Q: The target is the flagellar protein FlgN from a Deltaproteobacteria bacterium: MQQLIGLLERKNLCFRSFNKLCQDFLDDIAKGEAGNLEVFQKRRKGLISVLEQLEFEVSNFLNGMVPDAEIPREVRTKVDLLLREKDSIVKSILDLDLQILAYIDRMKDETIQKLQSLQSGRRTVGAYRSPMDTVEAAEGTKILDHEA

The starting nanobody, numbered sequentially along its chain, is: QVQLVESGGGSVQAGGSLRLSCAASGSLSSFEVLGWFRQAPGKEREGVAALLIEFGVTYYADSVKGRFTVSLDNAKNTVYLQMNSLKPEDTALYYCAADKDFGGDAFSVDYYDYWGQGTQVTVSA

The predicted pose of the binder on its target:
């Protein structure tokens, strides 16, 4: 049973690290700093891998238990507290993750709108050519052949 | 900067045991993951075992599961690889490696920035 408690404690440590990662990313965005999405995604992937391994170990421990084994009240109380802590942290992570997804979606929309505005302005005002003309990238390959 | 130094290699007959050590010259708290890799003559370097220091999570290659155990002594700033039930196929140069960021793949050589010089393990039939 101490093995199970240790596993649950390490899972909660990992969940707290996950929550901090999400919060730090949002804090950087709120300060106007460009968040490093690549670093965030790498660290997020690492934490998910740790959680998957710890969950596998918890499942193995539980599958090896005798059904209806007498579990001391102190152990049941500690497990309940750890699971309630986990539920609270996961709830926070899900809320932060939604905020991060909303930011990413807004960033994509603003980029698309800027590109559409540049496309429209190019047709109206003349040949404004940005390295960011992404909609016409296939045509741009042929155009780039004349870059001199 | 931080140096990694392996020791404990040697020759042993099949079925025997060896314990490898990897000592760090700096604080292990600067790393997230420590890995053991090996390279047999004419083969590519492959991951053997890894330890996520903060979380105490371990990873093992299928070929060594149940035979090898990675452990950490924080007080000595040292990682160990206990190798039991050794086979001739375990003959290789064994490397300790470390990285400051874990990206979910414990056995990708390209994700480790810090490497030791290696210690030879030879298992005779």
């Amino acid at each position: 049973m101490q093995q199970l408690i240790g596993l649950l404690e390490r899972k909660n440590l990992c969940f707290r690290s996950f929550n901090k990662l999400c919060q730090d990313f949002l804090d950087d965005i709120a300060k106007g700093e460009a968040g490093n999405l690549e670093v965030f995604q790498k660290r997020r992937k690492g934490l998910i891998s740790v959680l998957e391994q710890l969950e596998f170990e918890v499942s193995n421990f539980l599958n090896g238990m005798v059904p209806d084994a007498e579990i001391p009240r102190e152990v049941r109380t500690k497990v309940d507290l750890l699971l309630r802590e986990k539920d609270s942290i996961v709830k926070s992570i899900l809320d932060l993750d939604l905020q991060i997804l909303a930011y990413i979606d807004r960033m994509k929309d603003e980029t698309i709108q800027k590109l559409q505005s540049l496309q429209s302005g190019r047709r109206t005002v003349g040949a404004y050519r940005s390295p960011m003309d992404t909609v016409e990238a296939a045509e741009g390959t042929k155009i780039l052949d004349h870059e001199a | 900067q931080v140096q990694l130094v392996e020791s404990g290699g040697g020759s042993v007959q099949a079925g025997g045991s060896l314990r490898l050590s990897c000592a760090a010259s700096g604080s292990l708290s600067s790393f997230e993951v420590l890995g053991w890799f090996r390279q047999a003559p004419g083969k590519e370097r492959e991951g053997v075992a890894a330890l996520l220091i903060e979380f105490g999570v371990t990873y093992y290659a299928d070929s060594v599961k149940g035979r090898f155990t990675v452990s950490l002594d924080n007080a000595k700033n040292t990682v160990y690889l206990q190798m039991n039930s050794l086979k001739p196929e375990d003959t290789a140069l064994y490397y300790c490696a470390a990285d400051k960021d874990f990206g979910g793949d414990a056995f990708s050589v390209d994700y480790y920035d810090y490497w030791g010089q290696g210690t030879q393990v030879t298992v005779s039939a």

A: All structures and outcomes here are computed, with each mutation's effect inferred from a predicted interface rather than measured.

Q: The binder's Tyr111, in CDR3, has no steady target contact. Does Y111E leave predicted affinity intact?

A: Predicted affinity actually increases. Glu111 only grazes the target's Lys42, so the benefit may come from placing negative charge near that lysine. Y111E joins the parent sequence.

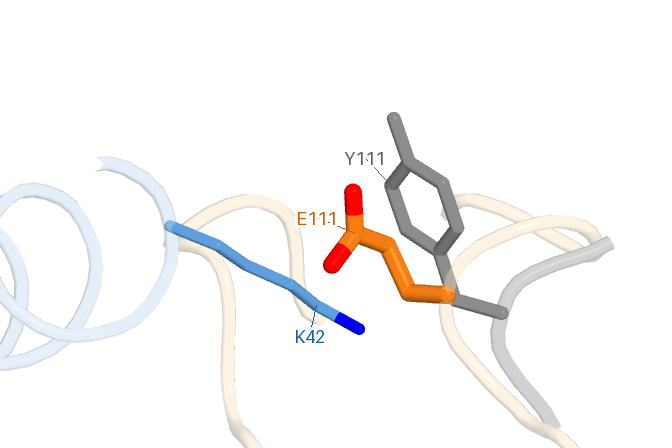
Y111E beside the target's Lys42, with the old side chain gray, the new one orange and target residues blue. Each close-up shows one of several predicted models, with close polar atoms joined by dashes; only those that persist from model to model count as bonds in the text.

Q: The binder's Phe55, in CDR2, packs against the target's Leu13, Cys14, Ser17, Leu47 and Val50. Would F55V be considered affinity-maturing?

A: No, it erodes predicted affinity. Valine keeps only Cys14, and is probably too small for this largely hydrophobic patch. The binder's Val57 also trades the target's Gln53 for Val50, and its Tyr59 loses a hydrogen bond to the target's Ser49.

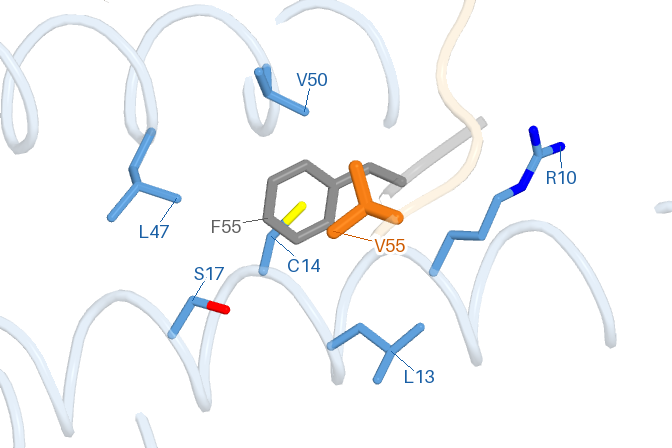
F55V with the target's Leu13, Cys14, Ser17, Leu47 and Val50.

Q: The binder's Phe102, in CDR3, rests on the target's Gly46 and Val50. Is F102L worse at binding than the parent sequence?

A: Yes, far worse in the prediction. Leucine touches Gly46 and Leu47 but leaves Val50, and a new salt bridge from the binder's Glu111 to the target's Lys42 does not compensate. A flat ring probably covers the helix surface at Gly46 better.

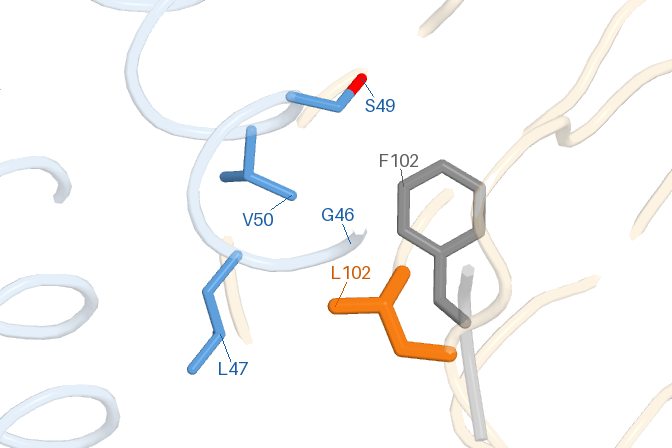
F102L with the target's Gly46, Leu47, Ser49 and Val50.

Q: The binder's Thr58, in CDR2, just brushes the target's Gln53. Does T58N preserve affinity?

A: Yes, predicted affinity is intact. Asparagine only skims Gln53 and Glu57, so this position seems peripheral. The parent sequence keeps threonine.

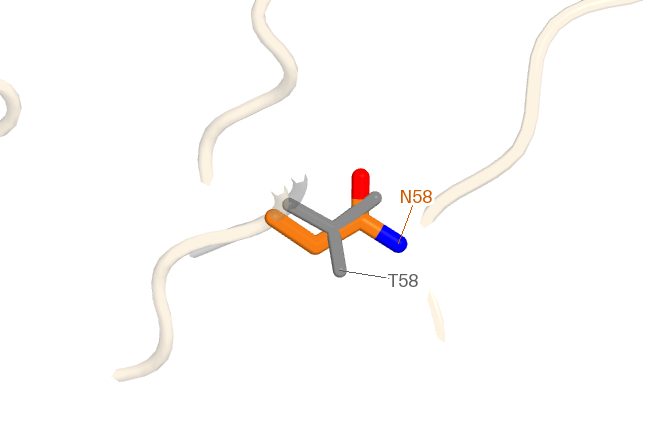
T58N, with no target residue close enough to draw.

Q: The binder's Gly103, in CDR3, lightly touches the target's Lys42, Lys45 and Gly46. Would G103E mature affinity?

A: No, modelled affinity falls. Glutamate packs against Lys42 without forming a salt bridge. The loop may need glycine's small size or backbone flexibility here.

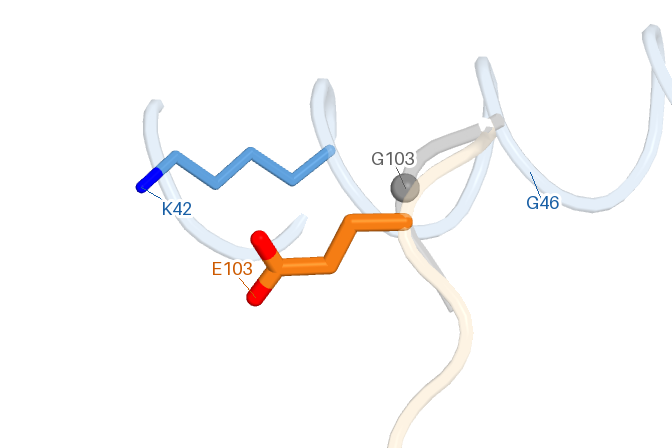
G103E with the target's Lys42 and Gly46.

Q: The binder's Asp101, in CDR3, lies against the target's Lys42 and forms a salt bridge with Arg43. Is D101E a weaker binder than the parent sequence?

A: No, they are predicted to be comparable. The longer glutamate bridges to both Lys42 and Arg43, suggesting that either acid suits this basic patch. Asp101 stays.

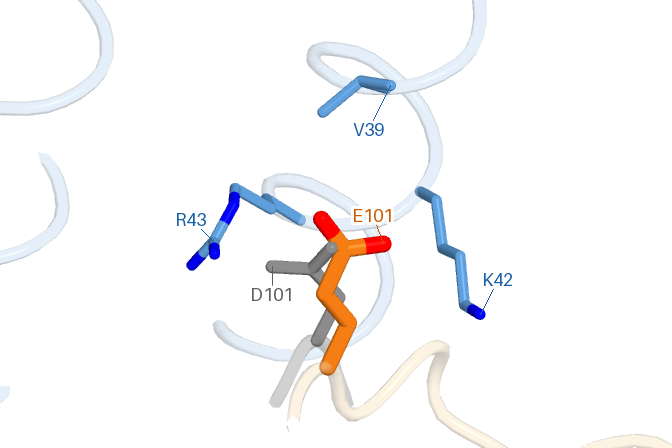
D101E with the target's Val39, Lys42 and Arg43.

Q: The binder's Tyr59, in CDR2, hydrogen-bonds to the side chain and backbone of the target's Ser49 and packs on Gln53. Does affinity survive Y59V?

A: Predicted affinity drops. Valine, short and lacking a hydroxyl, makes no steady contact. The binder's Leu52 and Phe102 also lose the target's Val50, and its Asp101 loses the bridge to Arg43, although its Glu111 gains one to Lys42. Tyrosine probably helps seat both loops.

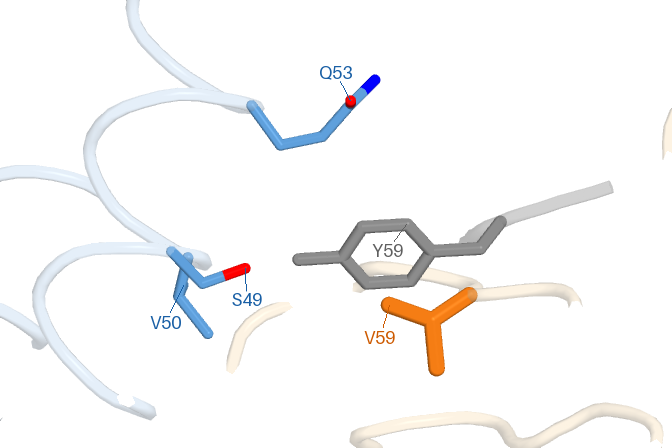
Y59V with the target's Ser49, Val50 and Gln53.

Q: Would F55E, replacing the ring that covers the target's patch around Leu13 and Leu47, count as affinity maturation?

A: No, predicted affinity falls sharply, and the binder cannot be placed with confidence. Burying a charge among hydrophobic side chains is probably too costly.

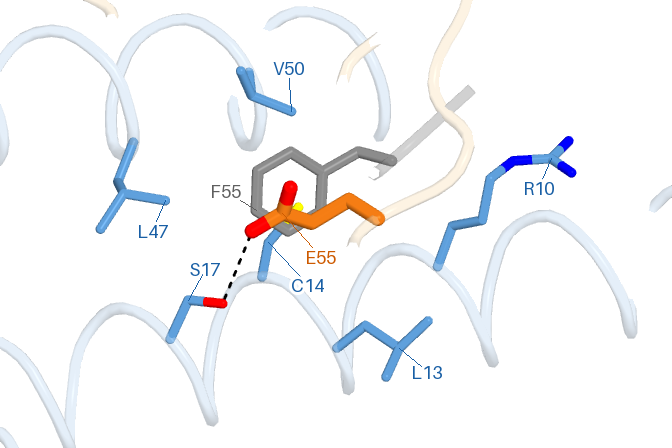
F55E with the target's Arg10, Leu13, Cys14, Leu47 and Val50.

Q: The binder's Gly104, in CDR3, makes a backbone hydrogen bond to the target's Ser49. Does G104E bind less well than the parent sequence?

A: Yes, it is predicted to be much worse, with no reliable binding arrangement. The backbone approaches the helix closely here, which may leave no room for a side chain.

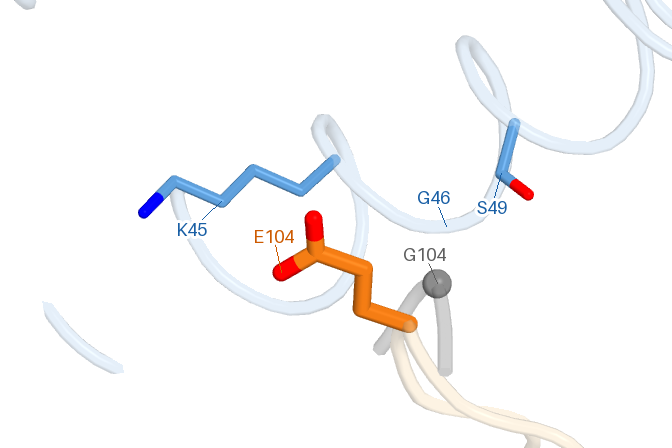
G104E with the target's Lys45, Gly46 and Ser49.

Q: Does G103Q, at the glycine that skims the target's Lys42, Lys45 and Gly46, leave affinity intact?

A: No, computed affinity drops steeply. Glutamine packs on Lys42, as glutamate did. Since both the neutral and the charged residue lose ground, giving up glycine is the likelier problem.

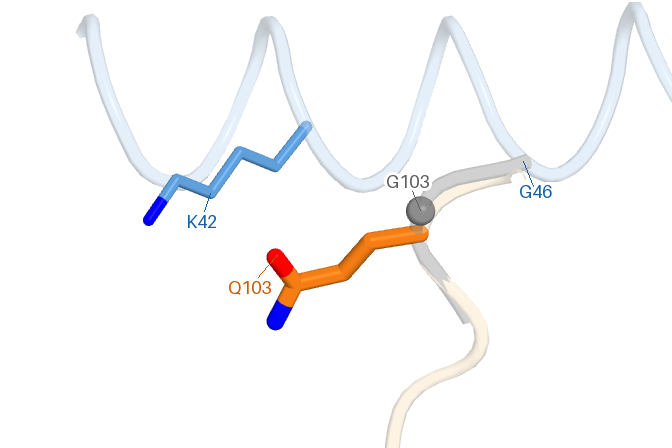
G103Q with the target's Lys42 and Gly46.

Q: Would F55P, which swaps the aromatic ring on the target's hydrophobic patch for proline, be affinity-maturing?

A: No, it severely erodes predicted affinity, and the modelled placement becomes uncertain. Proline probably cannot fill the patch and may also distort CDR2.

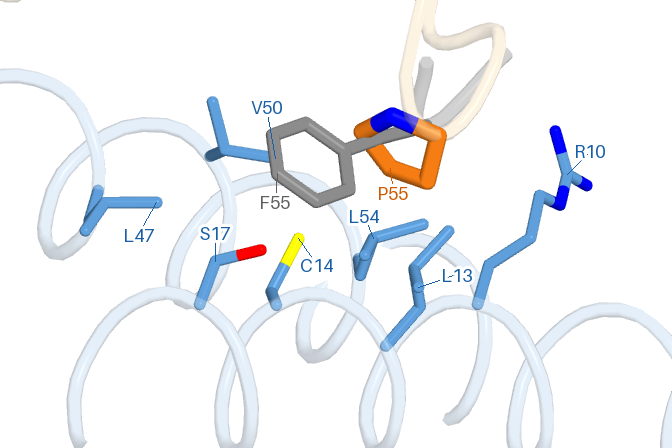
F55P with the target's Leu13, Cys14, Leu47, Val50 and Leu54.

Q: The binder's Asp99, in CDR3, forms a salt bridge with the target's Lys42. Is D99T worse than the parent sequence?

A: No, the predictions are similar. Threonine has no steady contact, and the binder's Phe102 slips off the target's Val50. However, the binder's Asp101 picks up the bridge to Lys42, which may compensate. Asp99 is retained.

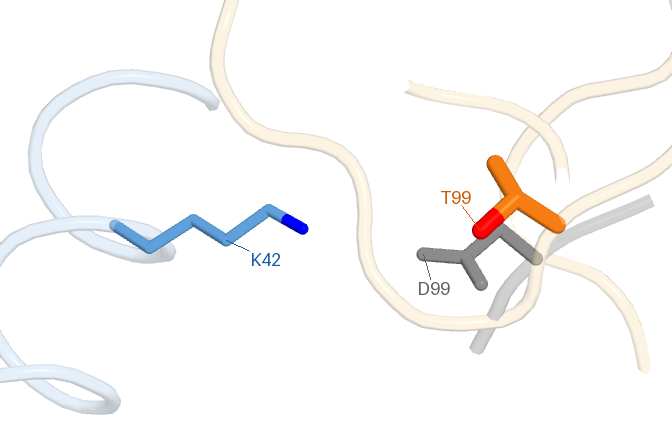
D99T with the target's Lys42.

Q: The binder's Glu111 grazes the target's Lys42. Does E111W maintain affinity?

A: No, predicted affinity declines, even though tryptophan packs against Lys42. Glutamate has now outperformed two aromatic residues, suggesting that charge matters more than contact area here.

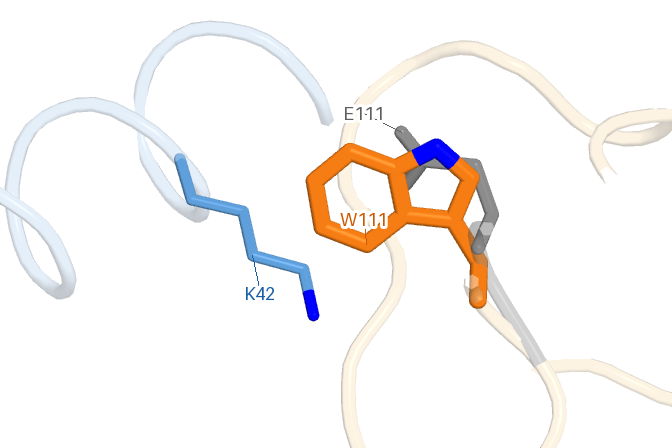
E111W with the target's Lys42.

Q: The binder's Ile53, in CDR2, makes no lasting target contact. Would I53P be considered affinity-maturing?

A: Yes, it raises predicted affinity. The contacts do not explain this: proline makes none steadily, and the binder's Leu52 loses its packing on the target's Val50. Proline may stiffen the loop in a useful shape. The parent sequence now carries Y111E+I53P.

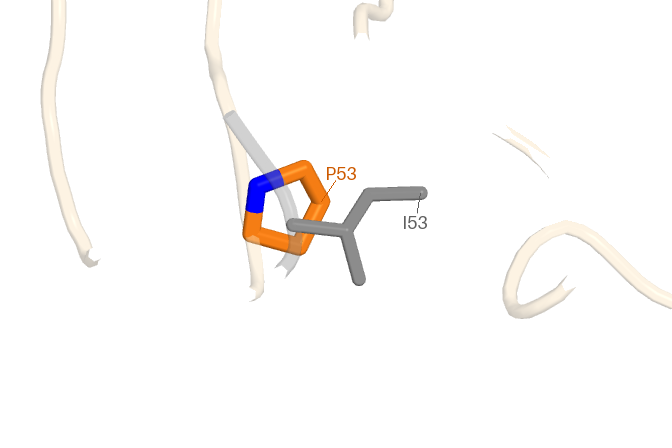
I53P, with no target residue near enough to show.

Q: The binder's Val109, in CDR3, also lacks a steady contact. Is V109E the weaker binder?

A: No, it is expected to match the parent sequence, which keeps valine. Glutamate does not engage the target either, so added negative charge seems to help only when suitably placed.

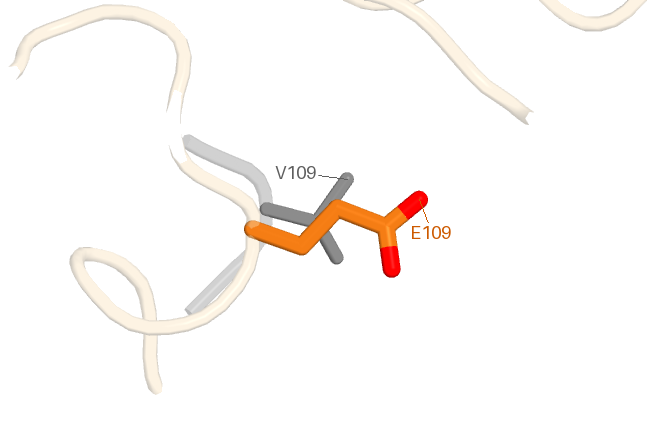
V109E, with no target residue within drawing range.

Q: Does G103W, putting a large ring where glycine brushes the target's Lys42, Lys45 and Gly46, leave affinity intact?

A: No, modelled affinity drops, despite packing against Lys42 and Arg43. Acidic, neutral polar and aromatic replacements all trail glycine, which points to a need for compactness or flexibility.

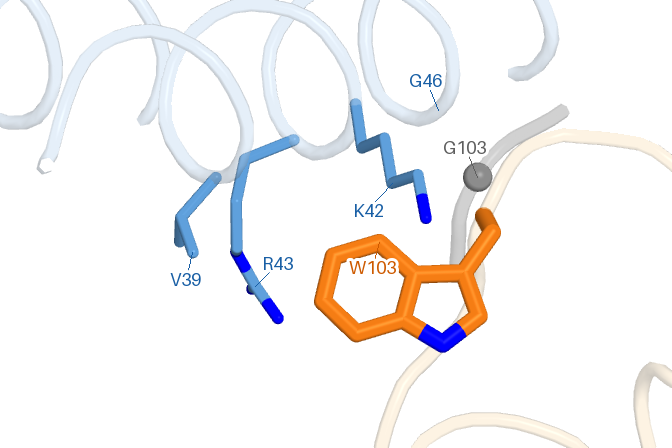
G103W with the target's Val39, Lys42, Arg43 and Gly46.

Q: In the current parent sequence, Phe55 contacts the target's Leu13, Cys14, Leu47 and Val50. Would F55S mature affinity?

A: No, the predicted loss is large. Serine makes a backbone hydrogen bond to the target's Arg10 but gives up the packing. The binder's Gly56 loses its own bond to Arg10, and its Tyr59 loses both bonds to Ser49. Every replacement tried suggests that this patch needs hydrophobic bulk.

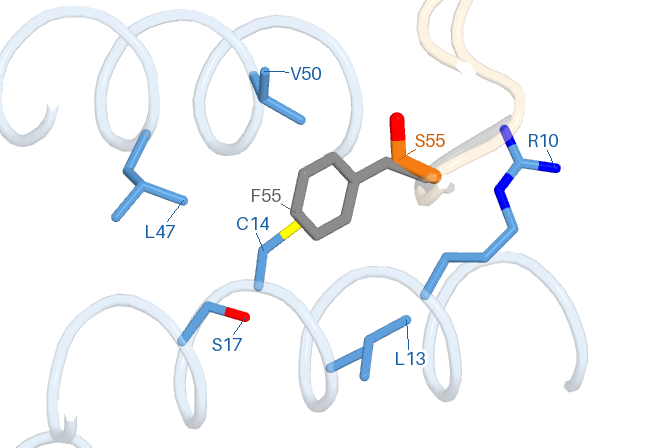
F55S with the target's Arg10, Leu13, Cys14, Leu47 and Val50.

Q: The binder's Leu52, in CDR2, now only just reaches the target's Val50. Is L52V worse at binding than the parent sequence?

A: No, it is predicted to be better. Valine packs against Val50, perhaps because its compact, branched shape fits the loop containing Pro53. L52V is carried forward.

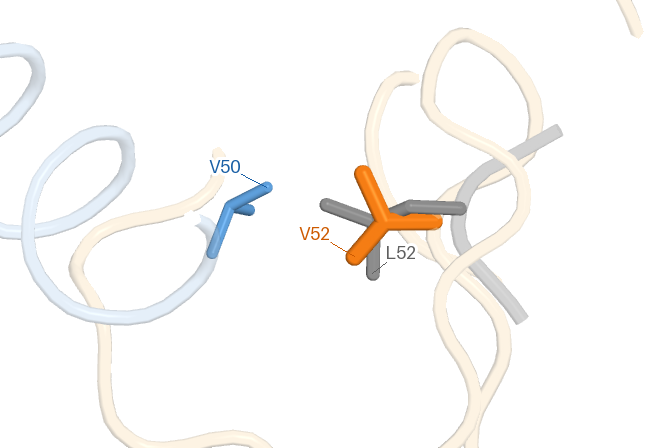
L52V with the target's Val50.

Q: Which design is best overall?

A: The one with L52V+I53P+Y111E, which has a confidently modelled interface and is predicted to bind far better than the starting nanobody: QVQLVESGGGSVQAGGSLRLSCAASGSLSSFEVLGWFRQAPGKEREGVAALVPEFGVTYYADSVKGRFTVSLDNAKNTVYLQMNSLKPEDTALYYCAADKDFGGDAFSVDEYDYWGQGTQVTVSA

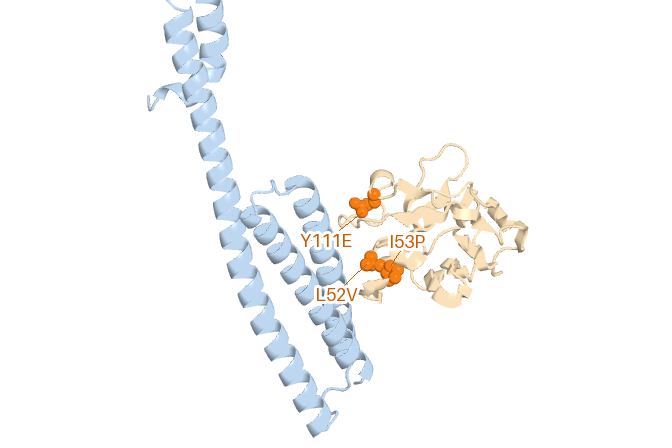
The final complex, with the target pale blue, the binder pale orange and side chains that differ from the start as orange spheres.

Q: What does this target want from a binder?

A: The predictions favor aromatic side chains on its helical face. The binder's Phe55 covers the target's Leu13, Cys14, Ser17, Leu47 and Val50, while its Phe102 lies over Gly46, Ser49 and Val50. The binder's Tyr59 hydrogen-bonds to Ser49 and packs on Gln53. Small hydrophobic residues complete the surface, with the binder's Val52 on the target's Val50 and its Val57 on Gln53 and Leu54.

The target's Lys42 and Arg43 appear to suit nearby acids: the binder's Glu32, Asp99 and Asp101 form salt bridges there, although Asp99 is replaceable and Glu32 is untested. Glutamate is also favored at binder position 111, and proline at 53, though neither makes a firm contact. Backbone hydrogen bonds link the binder's Phe55 and Gly56 to the target's Arg10, and its Gly104 to Ser49.

The predictions argue against smaller or polar residues at binder position 55, losing the rings at 59 and 102, and adding side chains at 103 or 104, even where doing so creates new contacts.